How does a small helical protein hold on to a surface made mostly of loops? This site offers methionines, prolines and a tyrosine to cover, but among them lie backbone groups and glutamates that need polar partners if they give up their water. The target is a tyrosine-specific protein phosphatase domain-containing protein from Nitrospirota, possibly just one domain of it.

Target sequence: MHLITETLLVGNINDAREPQVNIGALLLVAAEYTLESPGWLLSGRIPFSEYAEAEPLLLDRAVSWVEQHHSGNRVMVCCRAGMGRSVSVVMAYLCCVQGMTYDEVLKLVMRRRPGAMPLPNLEEAITQVRLLREARATDKKNLASHPAAAS

Our starting minibinder, 68 residues long: EEEFLDLSEEEFLEHFKEYLRLYLRYAARRNGIGPEEIAAAEEIFDSPLTRETLEEFFRKYLRYMRRL

The two are predicted to dock like this:
């Protein structure tokens, strides 16, 4: 497994099967696997197909999952090899939640995980995730301003 | 070798080749290249990965991306 930041890691399927005790949350993003996680581990599964472009709706769900579980935790995102899908989810989180530019995140990931191969449409998919997140933020603001319309 | 899944060298090279294929398909799709032309371009992956295969991949990939 590889540390991308102090609290965000990428791993392969073997890292997911035997998680280190300092991992507080684990997200499996490989559709070809399921895991039986220990009851003490916060775990999730959002199944990305191997050798496919990033689906913006799945990527949005994965970013939201990491955001929801990142506070006070080390979060490891895993796929089969720990080089494509898991890397792409962490990059999308850093862009969408922590406000880093794509170029900054790409340089960080390539340094921290040598051999990383982000999904080829990732920058385009991140743009779509930003739009989805902005739309939710706008809707939430409008509901707070006009609660009777929400019913 | 040992830095990835406990994959054999052959399994790792196949995994890497499939990623290169995915990159080529994305570049072609984004630039409106039809399925017949992309299938022909993917013939470079019918052979083992070599320096020549990688050079041909990057030449095709850059050609497609420059249509932006």
């Amino acid at each position: 497994m590889h540390l991308i930041t102090e609290t965000l890691l990428v791993g392969n399927i073997n890292d997911a099967r035997e998680p280190q005790v300092n991992i507080g949350a684990l997200l499996l993003v490989a559709a070809e696997y399921t895991l039986e996680s220990p009851g003490w581990l916060l775990s999730g599964r959002i199944p990305f197909s191997e050798y496919a472009e990033a689906e913006p709706l799945l990527l949005d769900r994965a970013v939201s999952w990491v955001e929801q579980h990142h506070s006070g935790n080390r979060v490891m995102v895993c796929c089969r090899a720990g080089m494509g899908r898991s890397v792409s989810v962490v990059m999308a989180y850093l862009c969408c939640v922590q406000g880093m530019t794509y170029d900054e995140v790409l340089k960080l990931v390539m340094r921290r995980r040598p051999g990383a191969m982000p999904l080829p449409n990732l920058e385009e998919a991140i743009t779509q995730v930003r739009l989805l997140r902005e739309a939710r933020a706008t809707d939430k603001k409008n509901l707070a301003s006009h609660p009777a319309a929400a019913s | 070798e040992e830095e990835f899944l406990d994959l054999s060298e052959e399994e790792f090279l196949e995994h890497f080749k499939e990623y290169l294929r995915l990159y080529l398909r994305y570049a072609a799709r984004r630039n409106g290249i039809g399925p017949e032309e992309i299938a022909a371009a993917e013939e470079i992956f019918d052979s083992p990965l070599t320096r020549e295969t990688l050079e041909e991949f990057f030449r095709k990939y850059l050609r497609y991306m420059r249509r932006l």

Every structure and binding effect here is computed, and none is measured.

At the start, the binder's second helix makes most of the contacts, running from target Met83 and Tyr51 past Met117 and Pro120 to Glu53 and Glu124. Each variant is built on the best design so far and compared with it.

## Variant 1

We begin with L5V/F16L/L22F/Y23F. Binder Leu5 has no steady partner, Phe16 touches target Met117, and Leu22 sits against target Tyr51, Ala52 and Pro120. Binder Tyr23 covers target Met117 and Pro120 and hydrogen-bonds to the Pro118 backbone.

The combination is predicted to diminish binding greatly, and no reliable complex emerges. Crowding at position 22 or the missing tyrosine hydroxyl could be responsible.

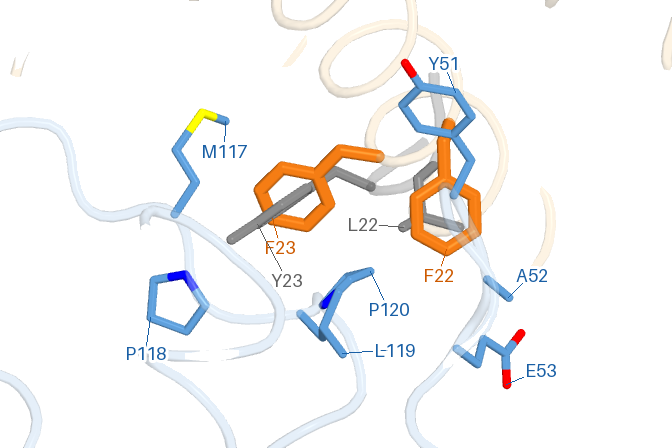
L22F and Y23F near target Tyr51, Met117 and Pro120, with old side chains gray, new ones orange and target residues blue. Throughout, dashed lines are the polar contacts of just the one model drawn; some don't hold up in repeat predictions, and the text doesn't count them.

## Variant 2

Next comes L5I/F16W/E18D/Y26I. Besides Leu5 and Phe16, this changes binder Glu18, which leans on target Tyr51, and binder Tyr26, which lies against target Glu53, Pro120 and Asn121 and hydrogen-bonds to Glu124.

It is predicted to be strongly deleterious. The binder cannot be placed with confidence. Isoleucine lacks tyrosine's reach and hydroxyl, one plausible cause among several.

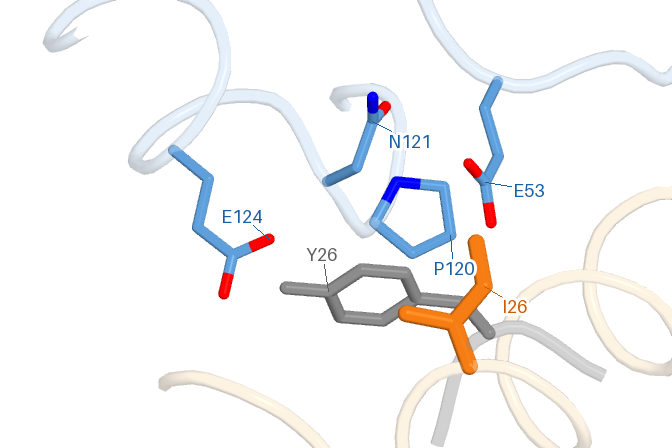
Y26I beside target Glu53, Pro120, Asn121 and Glu124.

## Variant 3

E18F/Y23F replaces the glutamate beside target Tyr51 and the tyrosine bonded to the target's Pro118 backbone.

The pair is predicted to diminish binding sharply, leaving the binder's position uncertain. Phenylalanine cannot make that hydrogen bond, which may leave a backbone carbonyl covered but unpaired. The new ring at position 18 could also contribute.

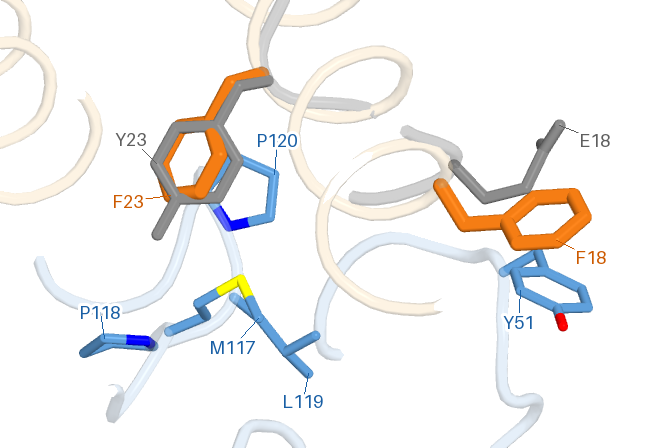
E18F and Y23F with target Tyr51, Met117 and Pro118.

## Variant 4

In F4N/L20V/Y26L/R29E, binder Phe4 starts against target Met83 and Arg113, and Leu20 only grazes target Met117. Binder Tyr26 bonds to target Glu124, while Arg29 forms a salt bridge with target Glu53.

This variant is predicted to be deleterious. There is no dependable structure to inspect, but a glutamate facing target Glu53 would probably turn attraction into repulsion.

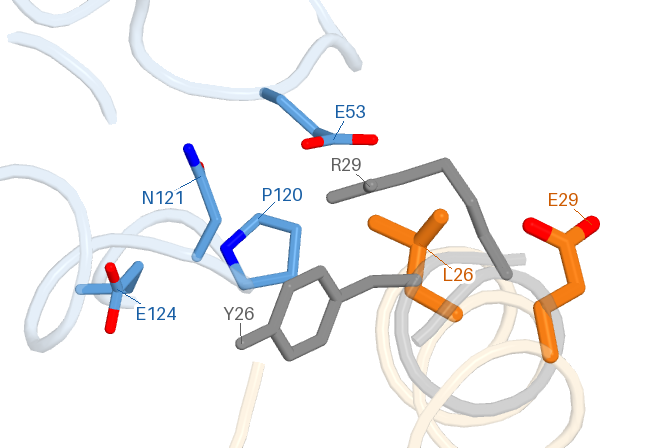
Y26L and R29E near target Glu53 and Glu124.

## Variant 5

F16Y/Y19K/L22I/R29W alters binder Tyr19, which touches target Tyr51, Gly84 and Met117, together with Phe16 on target Met117, Leu22 by target Pro120 and Arg29 opposite target Glu53.

The prediction is strongly deleterious, with no credible bound arrangement. Burying lysine's charge among nonpolar groups may be costly, as may giving up the salt bridge.

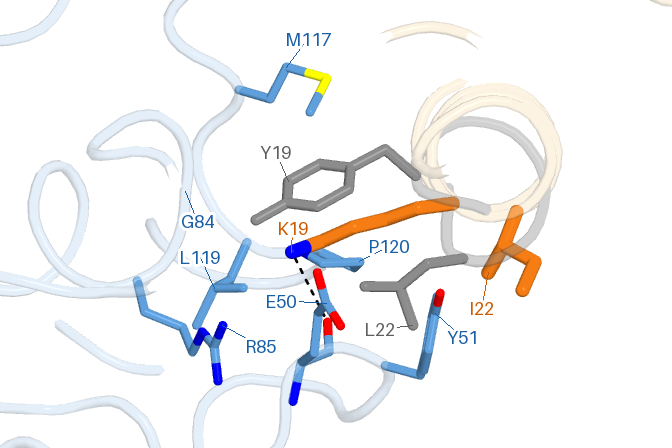
Y19K and L22I among target Tyr51, Gly84, Met117 and Pro120.

## Variant 6

L5R/E18P changes binder Leu5, which has no lasting contact, and Glu18, which rests on target Tyr51.

These mutations are predicted to diminish binding, and the complex is left unresolved. Proline lacks the backbone hydrogen that a helix uses, so it may distort the second helix.

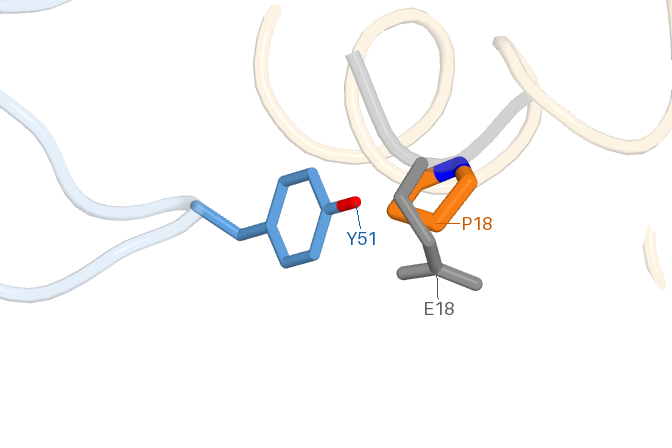
E18P next to target Tyr51.

## Variant 7

Still working from the starting design, we come to Y19M/R30K. Binder Tyr19 lies against target Tyr51, Gly84 and Met117, while Arg30 has no steady partner.

The pair is predicted to boost binding and is carried forward. Binder Met19 keeps target Tyr51 and Met117 but leaves Gly84, and binder Lys30 forms a salt bridge with target Glu124. A flexible nonpolar chain may fit better than the ring, or the charge pair may supply the gain.

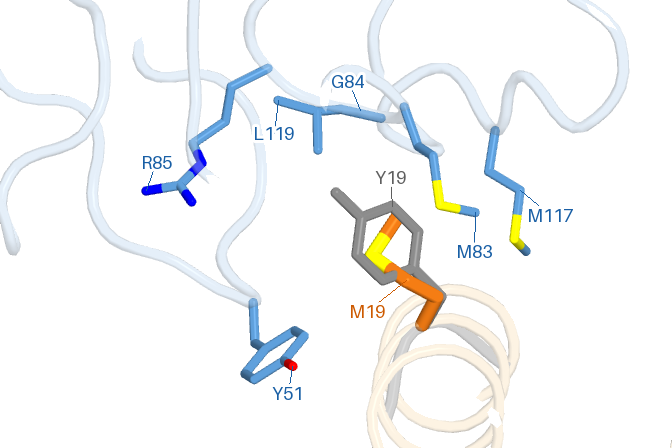
Y19M among target Tyr51, Gly84 and Met117.

## Variant 8

F16R/L22V changes the binder's ring on target Met117 and its leucine against target Tyr51, Ala52 and Pro120.

The effect is predicted to be deleterious. Yet binder Val22 keeps the same neighbors, and Arg16 still touches target Met117 while adding a hydrogen bond to the Gly115 backbone. Perhaps that bond cannot repay looser packing and a partly buried charge.

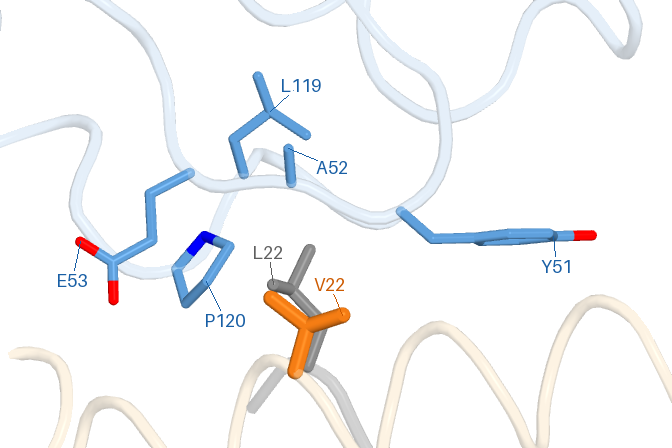
L22V against target Tyr51, Ala52 and Pro120.

## Variant 9

Consider L5M/E18P/Y23Q/R29G. Binder Leu5 now touches target Ala81, Glu18 meets target Tyr51, Tyr23 lies along the target's Met117 loop, and Arg29 pairs with target Glu53.

Binding is predicted to diminish greatly, and no trustworthy placement is found. Proline and glycine both tend to destabilize helices, which could compound the loss of a ring and a salt bridge.

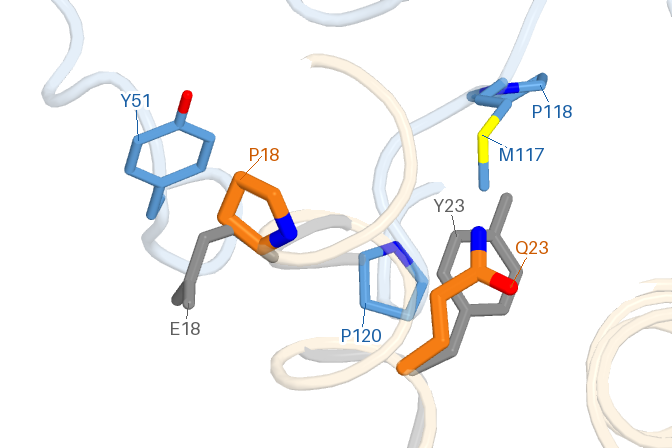
Y23Q and E18P near target Tyr51, Met117 and Pro118.

## Variant 10

H15Y/E18Q changes two neighbors of target Tyr51. Binder Glu18 rests against it, while His15 hydrogen-bonds to target Tyr51 and Arg80 and contacts Tyr51, Ala81 and Met83.

The variant is predicted to be neutral and is not kept. Both new residues preserve the packing, but the histidine's hydrogen bonds disappear, suggesting that they contribute little overall.

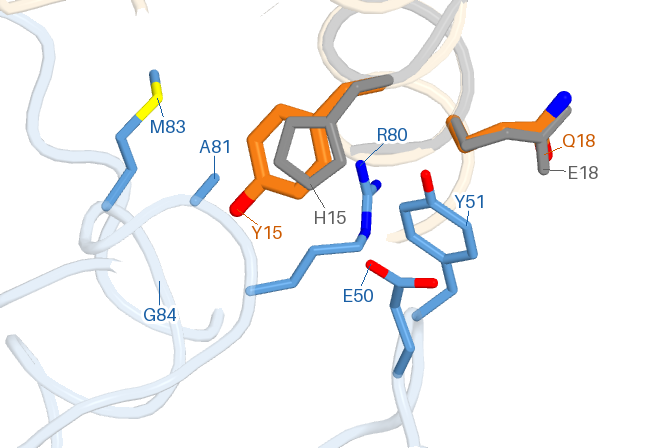
H15Y and E18Q beside target Tyr51, Arg80 and Met83.

## Variant 11

H15F/R51P/T53V/M65Q replaces that same histidine, along with three residues of the binder's fourth helix that have no stable target contact.

This set is predicted to be beneficial and becomes the best design so far. Binder Phe15 sits against target Tyr51, Ala81 and Met83 without the hydrogen bonds, the other new residues find no steady partner, and binder Tyr23 loses target Met117. These contacts do not explain the gain.

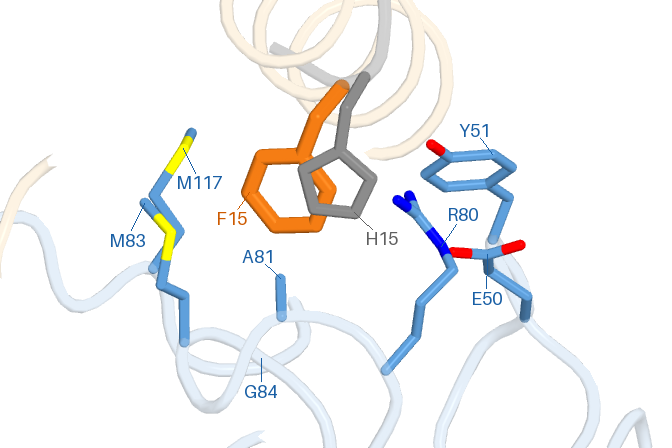
H15F among target Tyr51, Arg80, Ala81 and Met83.

## Variant 12

F15L/K30R exchanges the ring on target Tyr51, Ala81 and Met83 and the lysine paired with target Glu124.

Together they are predicted to diminish binding. Binder Arg30 keeps the salt bridge, and Arg66 gains one with target Asp103. However, binder Leu15 reaches only target Met83, and Met19 loses target Tyr51. Poorer coverage of that tyrosine seems the likelier cause.

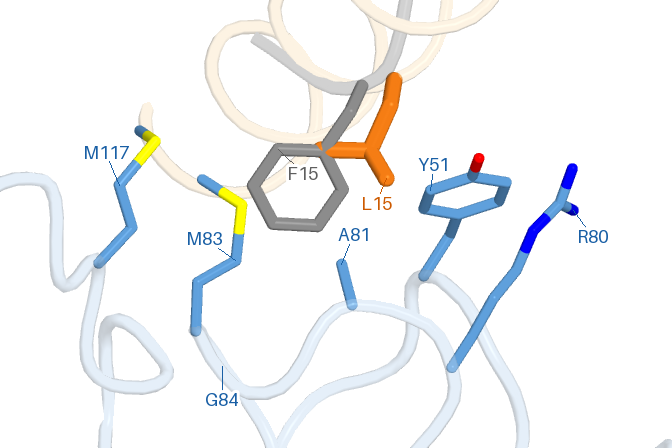
F15L near target Tyr51, Ala81 and Met83.

## Variant 13

In D6E/E18Q, binder Asp6 begins hydrogen-bonded to target Asn12, and Glu18 lies on target Tyr51.

The prediction is neutral, so neither mutation is retained. Both contacts persist, although binder Glu6 comes close to the like charge of target Asp15. For a second time, position 18 appears to manage without its charge.

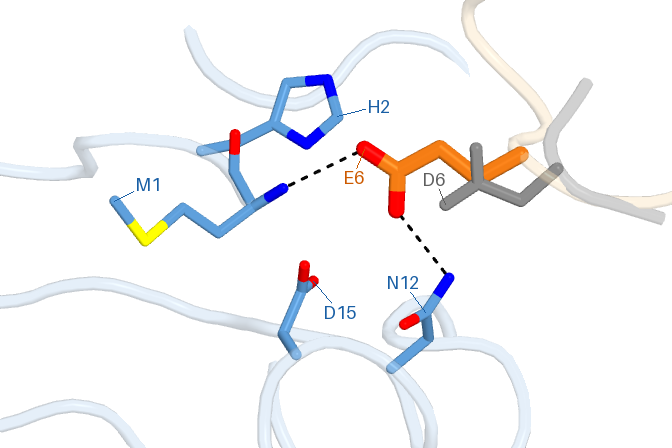
D6E near target Asn12 and Asp15.

## Variant 14

D6K/F15V/L22H/Y23M spans the interface. Binder Asp6 bonds to target Asn12, Phe15 and Leu22 flank target Tyr51, and Tyr23 holds the target's Pro118 backbone and touches Pro120.

It is predicted to be highly deleterious. With no convincing complex, we can only suspect the loss of both rings and the added polarity at position 22.

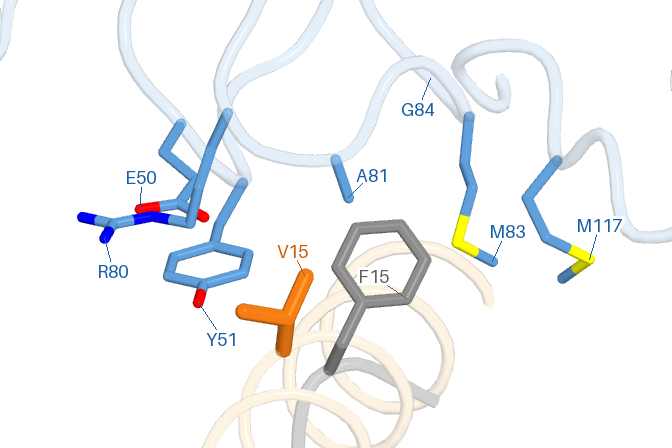
F15V with target Tyr51, Ala81 and Met83.

## Variant 15

Now take F4L/F12I/F16N/E18D. Binder Phe4 has no steady contact at this stage, while Phe12, Phe16 and Glu18 touch target Met83, Met117 and Tyr51, respectively.

The mutations are predicted to diminish binding. The binder shifts, bringing its Phe15 and Leu20 onto target Met117. Its Asn16 and Asp18 keep their partners, but Leu4 and Ile12 have none. Smaller side chains may cover the target's methionines less well.

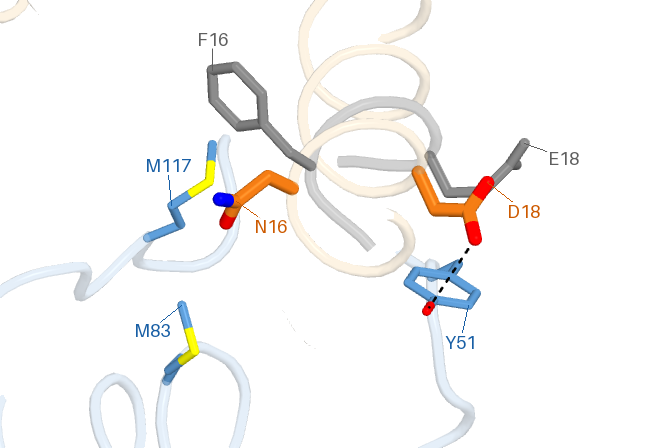
F16N and E18D beside target Tyr51, Met83 and Met117.

## Variant 16

F15H/P48M restores histidine where phenylalanine meets target Tyr51, Ala81 and Met83. It also replaces Pro48, in the binder's third helix, which has no regular target contact.

This variant is predicted to boost binding, and we carry it forward. Binder His15 keeps those neighbors, and Met48 finds no partner. The binder resettles, with Leu20 and Tyr23 against target Met117 and Tyr26 against target Glu124. Since the opposite swap at position 15 also accompanied a gain, an indirect effect of P48M is plausible, though never tested alone.

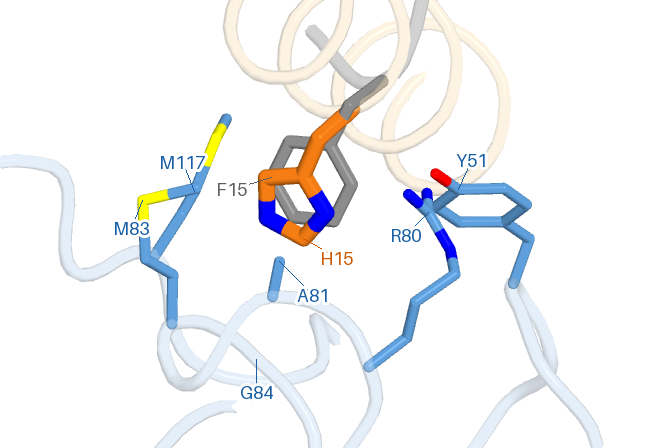
F15H among target Tyr51, Ala81 and Met83.

## Variant 17

L49M/K60E changes a binder loop residue and a fourth-helix residue, neither in steady contact with the target.

The result is predicted to be neutral, and the pair is set aside. Neither new residue engages the target. Elsewhere, binder Asp6, Phe58 and Tyr61 gain contact with target Asn12, Gly115 and Met117, respectively, while binder His15 loses target Met83 and Leu20 loses target Met117. These changes may cancel.

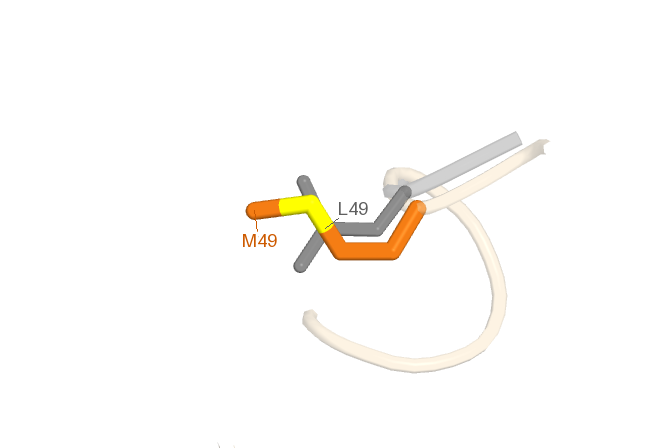
L49M, with no target residue close enough to draw.

## Variant 18

In H15Y/E18P/M19F/R29M, the first three binder residues all border target Tyr51, with Met19 also reaching target Met117 and Leu119. Binder Arg29 pairs with target Glu53.

The set is predicted to diminish binding severely. Binder Tyr15 adds target Met117 and a bond to the Gly84 backbone, Phe19 adds target Pro118, and binder Asp6 and Tyr61 gain backbone bonds too. But the salt bridge goes, binder Leu7 leaves target Ala81, and Leu20 and Tyr23 leave target Met117. Those losses, with possible helix strain from Pro18, may outweigh the additions.

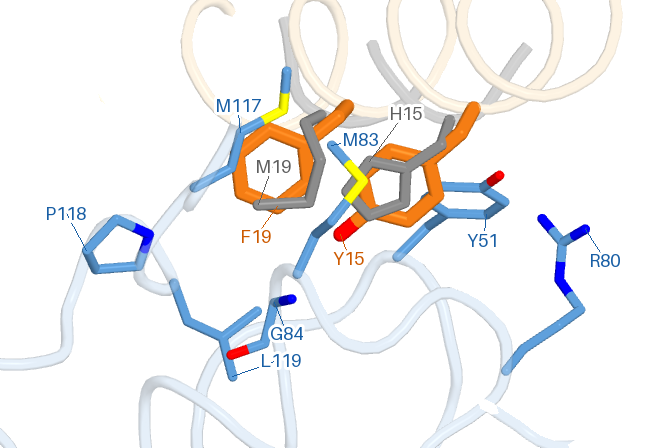
H15Y and M19F near target Tyr51, Gly84, Met117 and Pro118.

## Variant 19

E18F/L68V changes the glutamate on target Tyr51 and the binder's terminal leucine, which touches target Met110.

This pair is predicted to be deleterious. Binder Phe18 stays on target Tyr51, Val68 meets target Lys107 and Met110, and Leu20 slips off target Met117. The contacts offer no clear explanation.

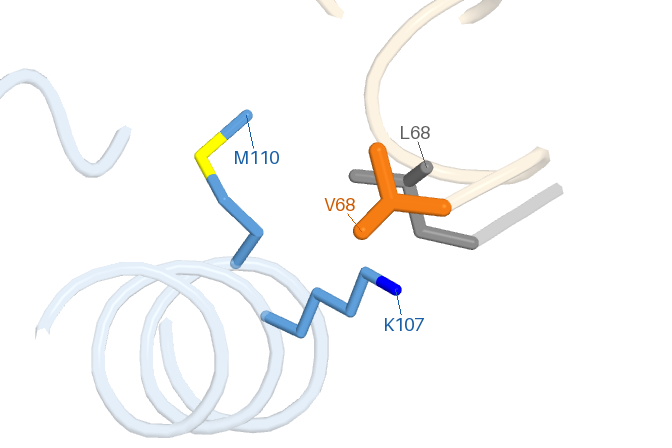
L68V beside target Lys107 and Met110.

## What this target wants

The overall best is variant 16, predicted to bind far better than the start. It carries Y19M/R30K/P48M/R51P/T53V/M65Q, with position 15 back at histidine.

Its sequence: EEEFLDLSEEEFLEHFKEMLRLYLRYAARKNGIGPEEIAAAEEIFDSMLTPEVLEEFFRKYLRYQRRL

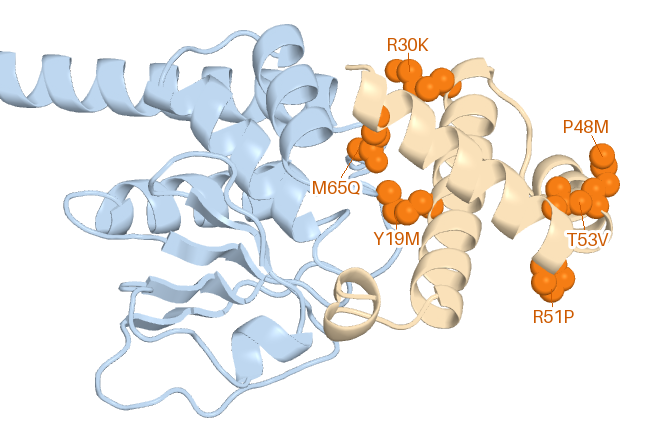
The final complex, with the target pale blue, the binder pale orange and side chains that differ from the start as orange spheres.

In this confidently modelled interface, the binder's fourth helix also takes part. Its Tyr61 hydrogen-bonds to the backbone of target Ala116, and its Gln65, partnerless when introduced, bonds to the backbones of target Met110, Arg113 and Gly115.

The second helix still carries most of the interface. Because the mutations all came in groups, its individual preferences are inferences. The predictions favor a ring at binder position 15, whether histidine, phenylalanine or tyrosine, against target Tyr51 and Met83, with glutamate or glutamine at position 18. They favor nonpolar coverage from binder Phe12, Phe16, Met19 and Leu22 over target Met83, Met117, Tyr51 and Pro120. Tyrosines at binder positions 23 and 26 combine packing with hydrogen bonds, and positive side chains at 29 and 30 answer target Glu53 and Glu124.

The predictions disfavor variants that put proline into this helix, shrink its central side chains, bring charge to positions 16 or 19, or give up Tyr23, Tyr26 or Arg29.